The target was QueH, a bacterial epoxyqueuosine reductase that catalyses the last step in making the tRNA nucleoside queuosine.

Target sequence: MSRLLLHLCCGPCATYPVPHLRGLGYDVTGLWFNPNVQPEAEHAQRQASARRYAELAGLPLIVLPYETERFLAATAGHEERPERCRRCYRLRLEETARVARREGFDIFSTTLLISPYQDLLALRDIGQEAAERHGVQYYGHSMRRGYSQRGPLARQYGLYLQQYCGCAHSRAEREAQLLQSHNPRPAQRAAETLCEQSFPSREASRPDSMGDEGRRR

The binder was a 125-residue nanobody, numbered here sequentially along the chain rather than by an antibody scheme.

Starting sequence: QVQLQESGGGLVQAGGSLRLSCAASGRTFSEYNMGWFRKAPGKEREFVAAIEFDGKNTYYADSVKGRFAFSRDNAKNTVYLQMNSLKPEDTAVYYCVATYLVFGGGRIGFFNPYWGQGTQVTVSS

Predicted complex (target, then binder):
């Protein structure tokens, strides 16, 4: 049974990928490494949610140090999308690949692949590059089919539902989006559905990549 | 890699106390989560306690809660297990361990741990 290391971006985001990957026959271990989440109190709350999910799902979970300074260094001078987010992906996927190689996992993946708001092509390319660099395999297929189950499952399990993607830049962008509406009704509705909202990304202008199933690298 | 050396074991009467130490050598002590496991004759090795790399969270087996206290001193690259109200059933070889903590399924453990050599604790009745 192939041993898969799954990077968890949050507890709710794991609720579909974990049973899905287990159903494909993987022996799944979670990895918590999210230096991008700011401030530290928010990171702690999201980590507690991931630990709670791991308990409920019988998921072995490795928790790495916060190390937010690595995120700050990786994104210094590149604070705007899309480059900020690509650097964020690289930081987390590179660390996941490194741990996977060092600890004898066959393959790694990320719960970021569940989100319709993330750059799926960037996640696929960056993950594959990390896999090649560290000598491990990468499961880079979209798991967006399960996104609609995230909210209900998170509520069923009592998991914290975050209000922004993670970093301070993403929080500021979320706040700017709410102000642009100028209508209290839309802002109130957006706040009520924050668990389903992630960063707007270039992904909306690009469909799921055709032909990525045929790549061997 | 990390080298771990336990000390502080010995013979003590029931109700007594001991303090185990585990000194780590290596450049990255503050990155390791640390733990103690024990092995008694005829028993499987069992989890005793764990402490996170920053010392903010500690974990204990039910059999030792309230009696044992785990702490770390990153400046000295050392962890300590204060063992109070010792019982004959605490008799075992105690092993210091380092690497990642693993959570899930109601369990706490270590992923591919680096083990110390062990120190004998004997509690006489």
């Amino acid at each position: 049974m192939s041993r898969l290391l799954l990077h968890l971006c949050c507890g709710p985001c794991a609720t579909y990928p974990v049973p899905h990957l287990r159903g494909l026959g993987y022996d799944v271990t979670g990895l918590w490494f999210n230096p991008n989440v700011q401030p530290e109190a928010e990171h702690a709350q999201r980590q507690a949610s991931a630990r709670r999910y791991a308990e409920l799902a019988g998921l072995p979970l490795i928790v790495l140090p916060y190390e937010t300074e690595r995120f700050l260094a990786a994104t210094a001078g590149h604070e705007e999308r899309p480059e900020r987010c690509r650097r964020c992906y690289r930081l987390r996927l590179e660390e996941t690949a490194r741990v996977a190689r060092r600890e004898g996992f066959d393959i790694f993946s990320t719960t970021l692949l569940i989100s319709p708001y993330q750059d799926l092509l960037a996640l696929r390319d960056i993950g594959q590059e990390a896999a090649e660099r560290h000598g491990v395999q990468y499961y880079g297929h979209s798991m967006r089919r399960g996104y609609s189950q995230r909210g209900p499952l998170a509520r069923q399990y009592g998991l914290y539902l975050q209000q922004y993607c993670g970093c301070a830049h993403s929080r500021a962008e979320r706040e700017a989006q709410l102000l642009q509406s100028h209508n209290p009704r839309p802002a109130q509705r957006a706040a009520e559905t924050l668990c389903e909202q992630s960063f707007p990304s270039r992904e909306a202008s690009r469909p799921d990549s055709m032909g990525d199933e045929g790549r061997r690298r | 890699q990390v080298q771990l050396q336990e000390s502080g074991g010995g013979l003590v009467q029931a109700g007594g106390s001991l303090r185990l130490s585990c000194a780590a050598s290596g450049r990255t002590f503050s990155e390791y989560n640390m733990g103690w496991f024990r092995k008694a004759p005829g028993k499987e090795r069992e989890f005793v306690a764990a402490i996170e790399f920053d010392g903010k969270n500690t974990y204990y087996a039910d059999s030792v809660k309230g009696r044992f206290a785990f702490s770390r001193d990153n400046a000295k690259n050392t962890v300590y297990l204060q063992m109070n109200s010792l019982k004959p059933e605490d008799t075992a070889v105690y092993y210091c361990v380092a690497t990642y903590l693993v959570f899930g399924g109601g369990r706490i453990g270590f992923f591919n741990p680096y083990w110390g050599q062990g120190t004998q604790v004997t509690v006489s009745s």

The site centred on the target strand from L61 to L64, flanked by P60 and P65, with the helical residues R51 and E55 at one edge and R102 and E103 at another. The starting nanobody engaged it through CDR2 and CDR3. All structures and effects on binding described here were computed from a model's assessment of the interface, and none was measured.

## Mutant 1: F103R/G106Y

Introduced into the starting design, F103R/G106Y produced a large loss in predicted binding. In CDR3, F103 had rested against target R51 and V63 and shared a backbone hydrogen bond with target L61, while the backbone of G106 had bonded to target E55. The mutant could not be placed reliably. Arginine may have been repelled by R51, or tyrosine may have crowded the loop, but the effects were not separated. The starting sequence remained the working design.

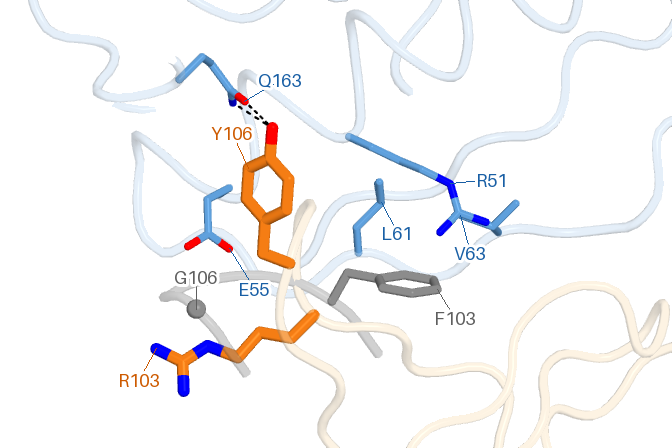
F103R/G106Y is shown near target R51, E55, L61 and V63, with old side chains in gray, new ones in orange and target residues in blue. Here and below, any dashes link polar atoms that lie close in one sampled model; some don't hold up in repeat predictions, and the text doesn't count them.

## Mutant 2: G104I/F111Y

G104I/F111Y was predicted to be detrimental to binding relative to the working design. In CDR3, G104 had only grazed target A54, E55 and L59, whereas F111 had nestled against target R3, I62, E103 and F105. No dependable binding geometry emerged. An added hydroxyl may have suited that partly hydrophobic patch poorly, although isoleucine could also have strained the loop. Neither mutation was kept.

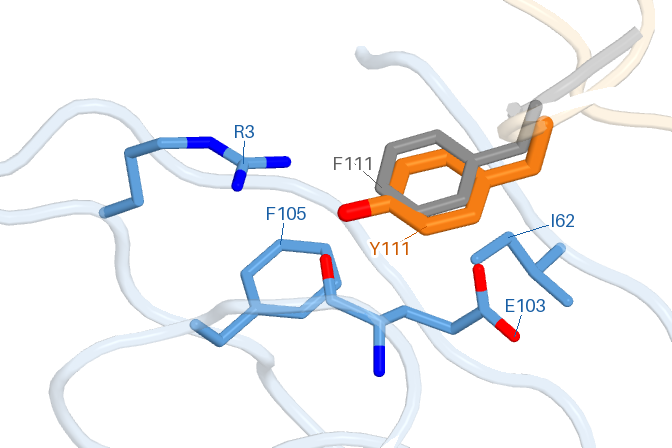
F111Y is overlaid on the earlier design's pose, beside target R3, I62, E103 and F105.

## Mutant 3: F111K

The computed call for F111K was that binding went down. The CDR3 ring that had covered target I62 and F105 became a flexible, charged chain, and the nanobody's placement became uncertain. In this arrangement the patch probably needed the ring's nonpolar surface, and nearby target E103 apparently did not compensate. The working design stayed unchanged.

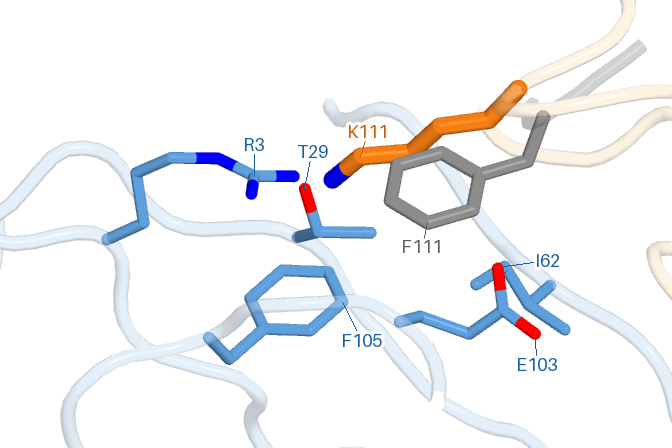
F111K is superimposed on the earlier design's pose, among target R3, T29, I62, E103 and F105.

## Mutant 4: F111G

Versus the working design, F111G was predicted to bind far worse. Glycine removed the side chain that had met target R3, I62, E103 and F105, and the model found no convincing complex. Lost packing and a floppier CDR3 could both have contributed, and the mutation was dropped.

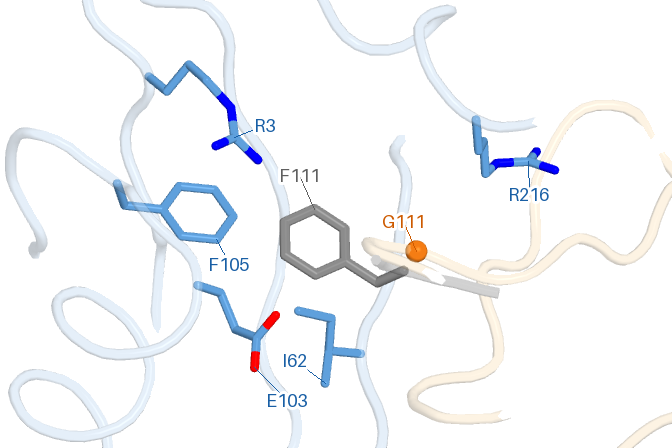
F111G is shown with target R3, I62, E103 and F105.

## Mutant 5: G104K/N112Q

Carrying G104K/N112Q, the binder was expected to attach much less firmly. In CDR3, G104 had lain lightly against target A54, E55 and L59, and N112 had hydrogen-bonded to target E103. Lysine may have fitted poorly, or the longer glutamine may have missed that bond. Without a trustworthy structure the cause remained open, and both were discarded.

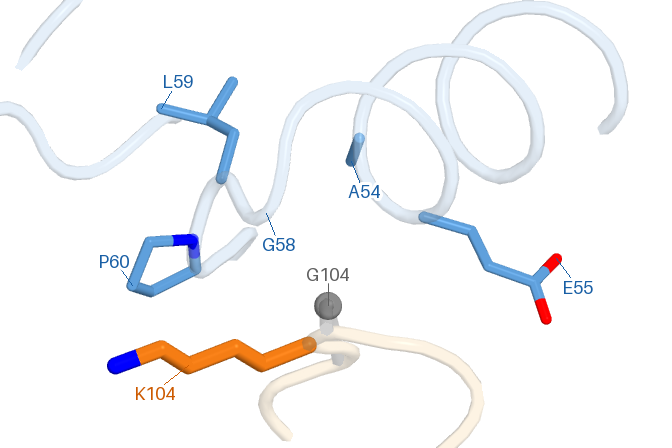
G104K is shown beside target A54, E55, G58, L59 and P60.

## Mutant 6: E31R

Incorporating E31R boosted predicted affinity. This CDR1 glutamate had made no lasting contact. Arginine lay against target P65 and E67 and formed salt bridges with target E67 and E95, suggesting that a long, positive side chain suited this acidic edge. The gain came despite the like charge of nearby target R70 and the loss of a salt bridge between binder K56 and target E40. E31R entered the working design.

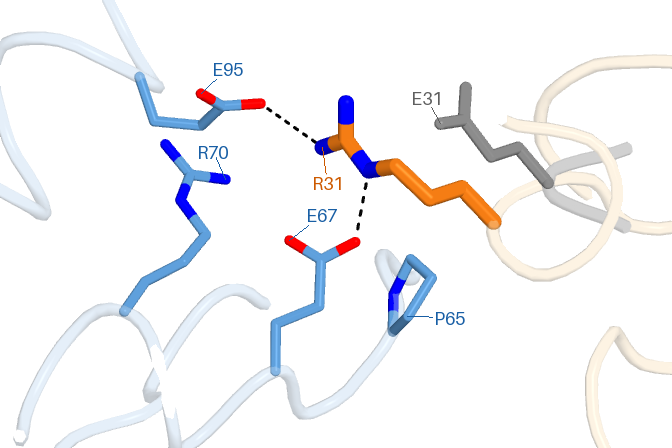
E31R is shown with target P65, E67, R70 and E95.

## Mutant 7: F103Q

Introduced into the working design, F103Q produced a loss in modelled binding. The CDR3 glutamine kept the backbone bond to target L61 but replaced ring packing against target R51 with a hydrogen bond. Binder G106 also regained its backbone bond to target E55. These polar contacts apparently did not repay the lost aromatic surface, so F103 stayed.

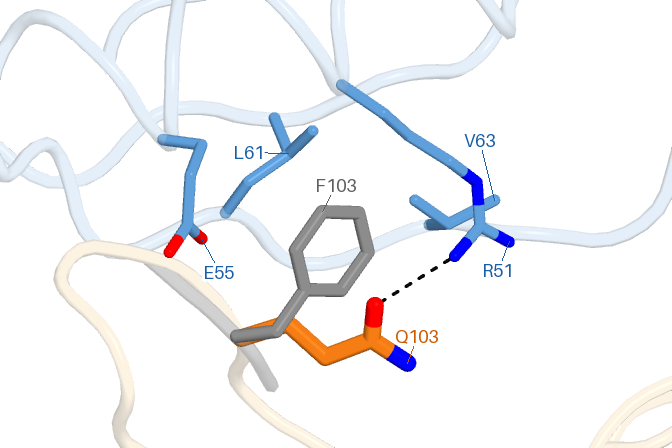
F103Q is shown with target R51, E55, L61 and V63.

## Mutant 8: Y59R/Y100L

Y59R/Y100L was predicted to be beneficial relative to the working design. In CDR2, Y59 had just brushed target R51, and arginine there found no stable partner. In CDR3, Y100 had contacted target I62, L64, R102 and E103 and hydrogen-bonded to R102; leucine retained only the packing against I62 and E103.

The nanobody also shifted. Its R31 gained contact with target L64 but lost the salt bridge to target E67, and its V102 reached target R51. The smaller leucine may have allowed a better overall seating, though neither mutation was tested alone. Both were carried forward.

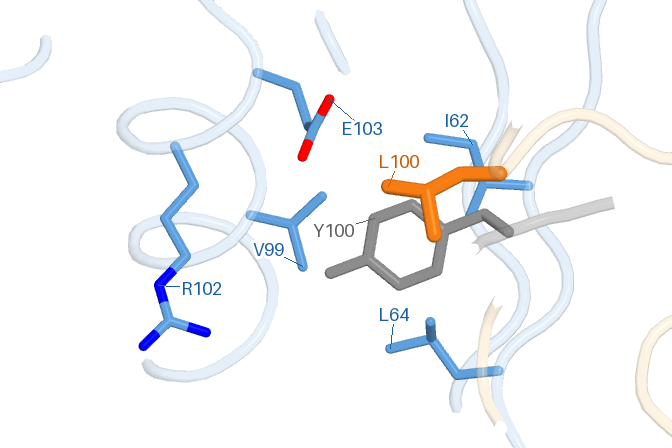
Y100L is shown with target I62, L64, V99, R102 and E103.

## Mutant 9: N112E

The call for N112E was that predicted binding stayed flat. The CDR3 asparagine now only skimmed target R3, and glutamate turned that into a salt bridge. An exposed ion pair often barely repays the cost of shedding water, which may explain the result. N112 was retained.

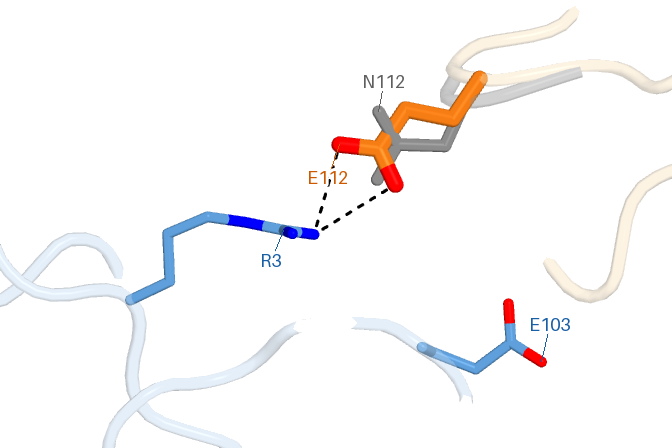
N112E is shown with target R3 and E103.

## Mutant 10: R31Y

Versus the working design, R31Y was computed to bind worse. The CDR1 tyrosine preserved packing against target L64 and P65 and added packing and a hydrogen bond with target E67, while binder Q1 reached target R102. However, the salt bridge to target E95 disappeared. That charge pairing probably mattered more than the added contacts or any relief from target R70, and R31 stayed.

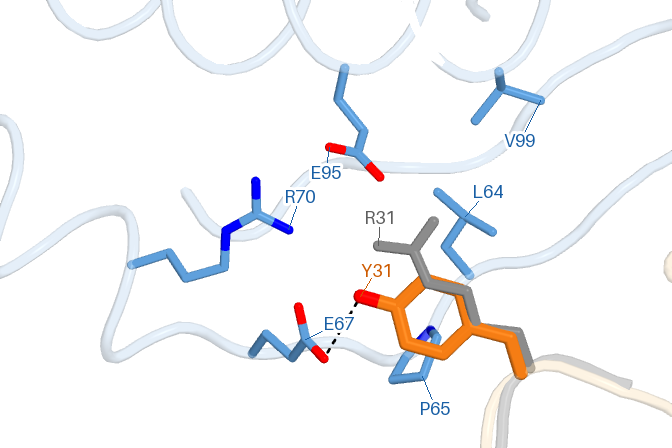
R31Y is shown among target L64, P65, E67, R70 and E95.

## Mutant 11: R27K/F53P

Carrying R27K/F53P, the binder was predicted to attach far less firmly. R27 in CDR1 had leaned against target R102 despite their like charges, and F53 in CDR2 had covered target V63, L64 and P65. The mutant had no well-defined placement. Proline seemed the likelier cause, since it removed the ring and constrained the backbone, whereas lysine preserved the charge. The pair was rejected.

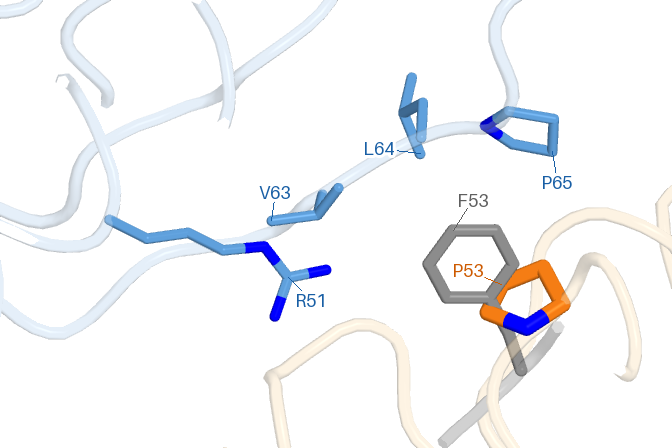
F53P is shown with target R51, V63, L64 and P65.

## Mutant 12: R107E

Incorporating R107E did not appreciably alter predicted affinity. Neither side chain at this CDR3 position engaged the target consistently, which probably explained why reversing the charge mattered so little. The working design kept R107.

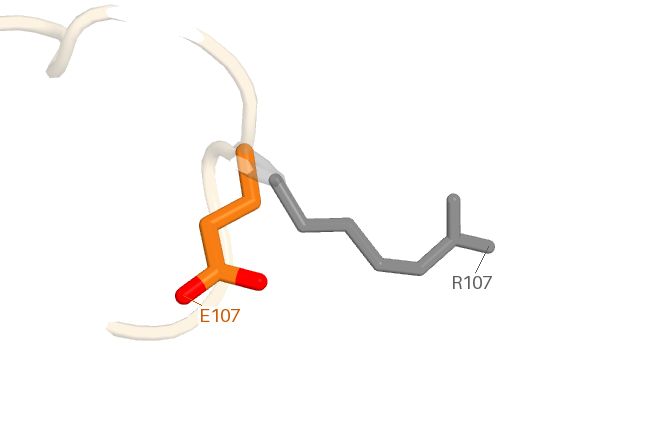
R107E is shown with no target residue near enough to draw.

## Mutant 13: G104L

Introduced into the working design, G104L produced a gain in predicted binding. The CDR3 glycine had by now no persistent contact, whereas leucine settled against target R51, A54 and E55. It plausibly covered the small alanine and the nonpolar stems of its charged neighbours. Isoleucine and lysine had been tried here only alongside other mutations and before the nanobody shifted, so those losses had not shown that glycine was required. G104L was adopted.

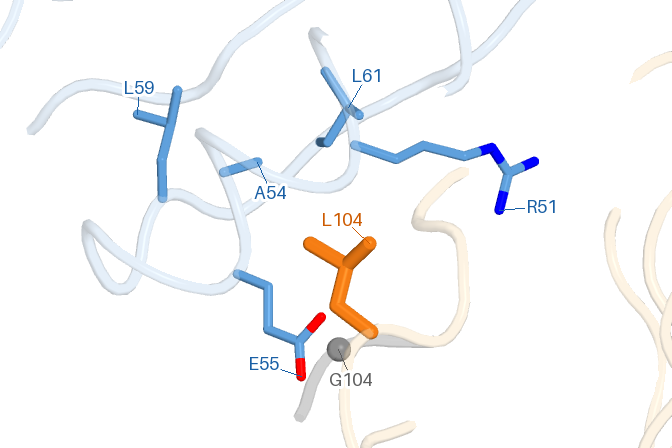
G104L is shown with target R51, A54, E55, L59 and L61.

## Mutant 14: G109P/F111K

G109P/F111K was modelled as beneficial relative to the working design. Neither CDR3 position held a steady contact before or after, and binder L101 lost its packing against target I62, so the contacts did not explain the gain. Proline may have stiffened the loop, but its effect was not isolated. F111 had left the patch it occupied in mutant 3, which could explain why lysine was now tolerated. Both mutations joined the working design.

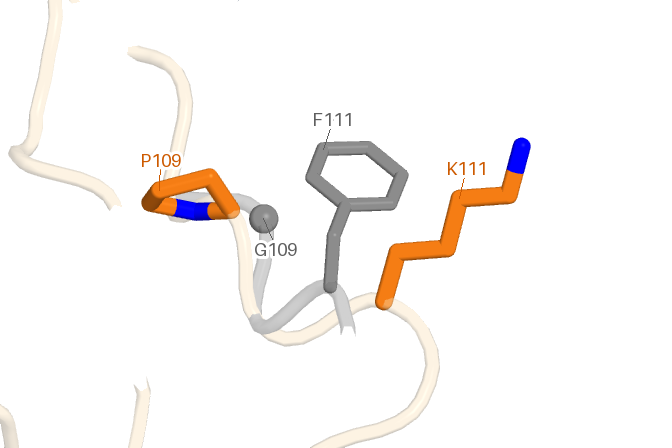
G109P/F111K is shown with no target residue within drawing range.

## Mutant 15: R27T/Y114L

The computed call for R27T/Y114L was essentially flat binding. Position 27 in CDR1 had no regular partner as either arginine or threonine. Y114 in CDR3 had made only glancing contact with target E103, which leucine gave up. Both positions appeared peripheral, and neither mutation was kept.

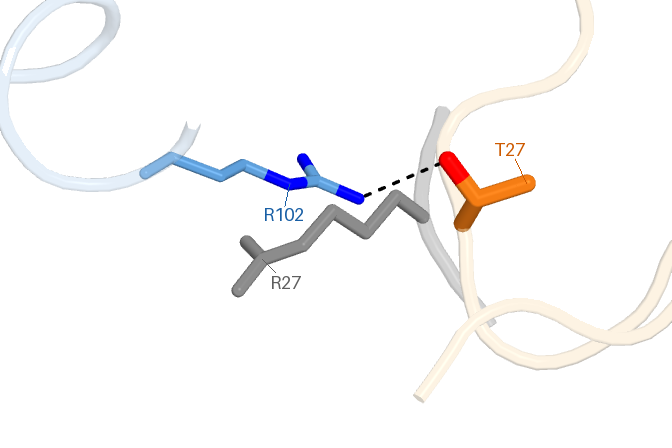
R27T is shown with target R102.

## Mutant 16: R27K/Y32L

Versus the working design, R27K/Y32L was predicted to bind about equally well. In CDR1, position 27 remained disengaged, and leucine lost the faint contact between Y32 and target E103. The tolerance of lysine was consistent with proline having driven the loss in mutant 11, although the background had changed. The pair was not adopted.

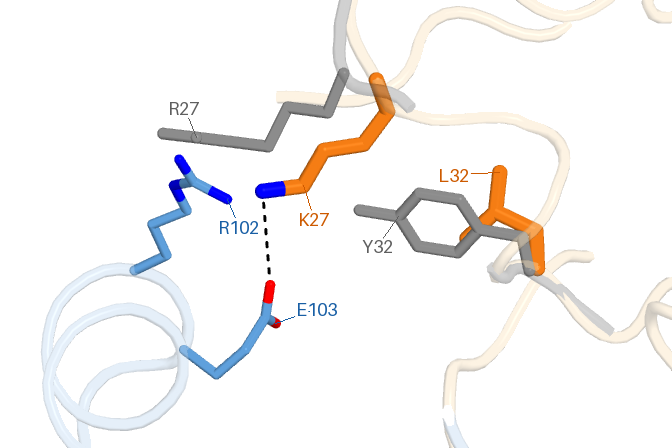
R27K/Y32L is shown with target R102 and E103.

## The resulting design

The best design carried E31R/Y59R/Y100L/G104L/G109P/F111K. It was predicted to bind far better than the start, with a confidently modelled interface.

Final sequence: QVQLQESGGGLVQAGGSLRLSCAASGRTFSRYNMGWFRKAPGKEREFVAAIEFDGKNTRYADSVKGRFAFSRDNAKNTVYLQMNSLKPEDTAVYYCVATLLVFLGGRIPFKNPYWGQGTQVTVSS

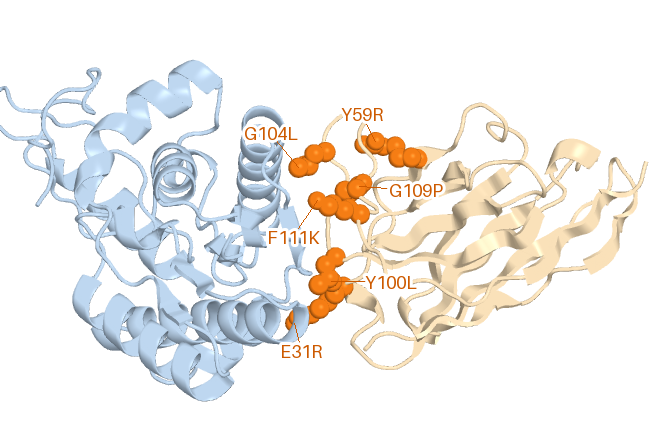
The whole final complex is shown with the target in pale blue, the binder in pale orange and the side chains that differ from the start as orange spheres.

The predictions favored nonpolar coverage of the target strand, with complementary charges at its edges. Binder F53 lay over target V63, L64 and P65, binder L100 met target I62 and E103, and binder L101 met target P60 and L61. Binder V102 contacted target R51, L61 and V63 and made the backbone bond to L61 that binder F103 had originally supplied. Leucine at binder position 104 extended this surface onto the helix bearing target R51, A54 and E55. At the edges, binder E52 paired with target R51, and binder R31, preferred over glutamate and tyrosine, paired with target E95.

The predictions disfavored trading an engaged phenylalanine for a polar side chain or glycine, as at binder position 103 and, while it touched the target, 111. Proline at 53 was probably also one to avoid, and charge changes at 107 and 112 brought no clear benefit. Overall, they favored a binder with arginine at 31, an acid at 52, an aromatic ring at 53 and a hydrophobic run from 100 to 104 with leucine at each end.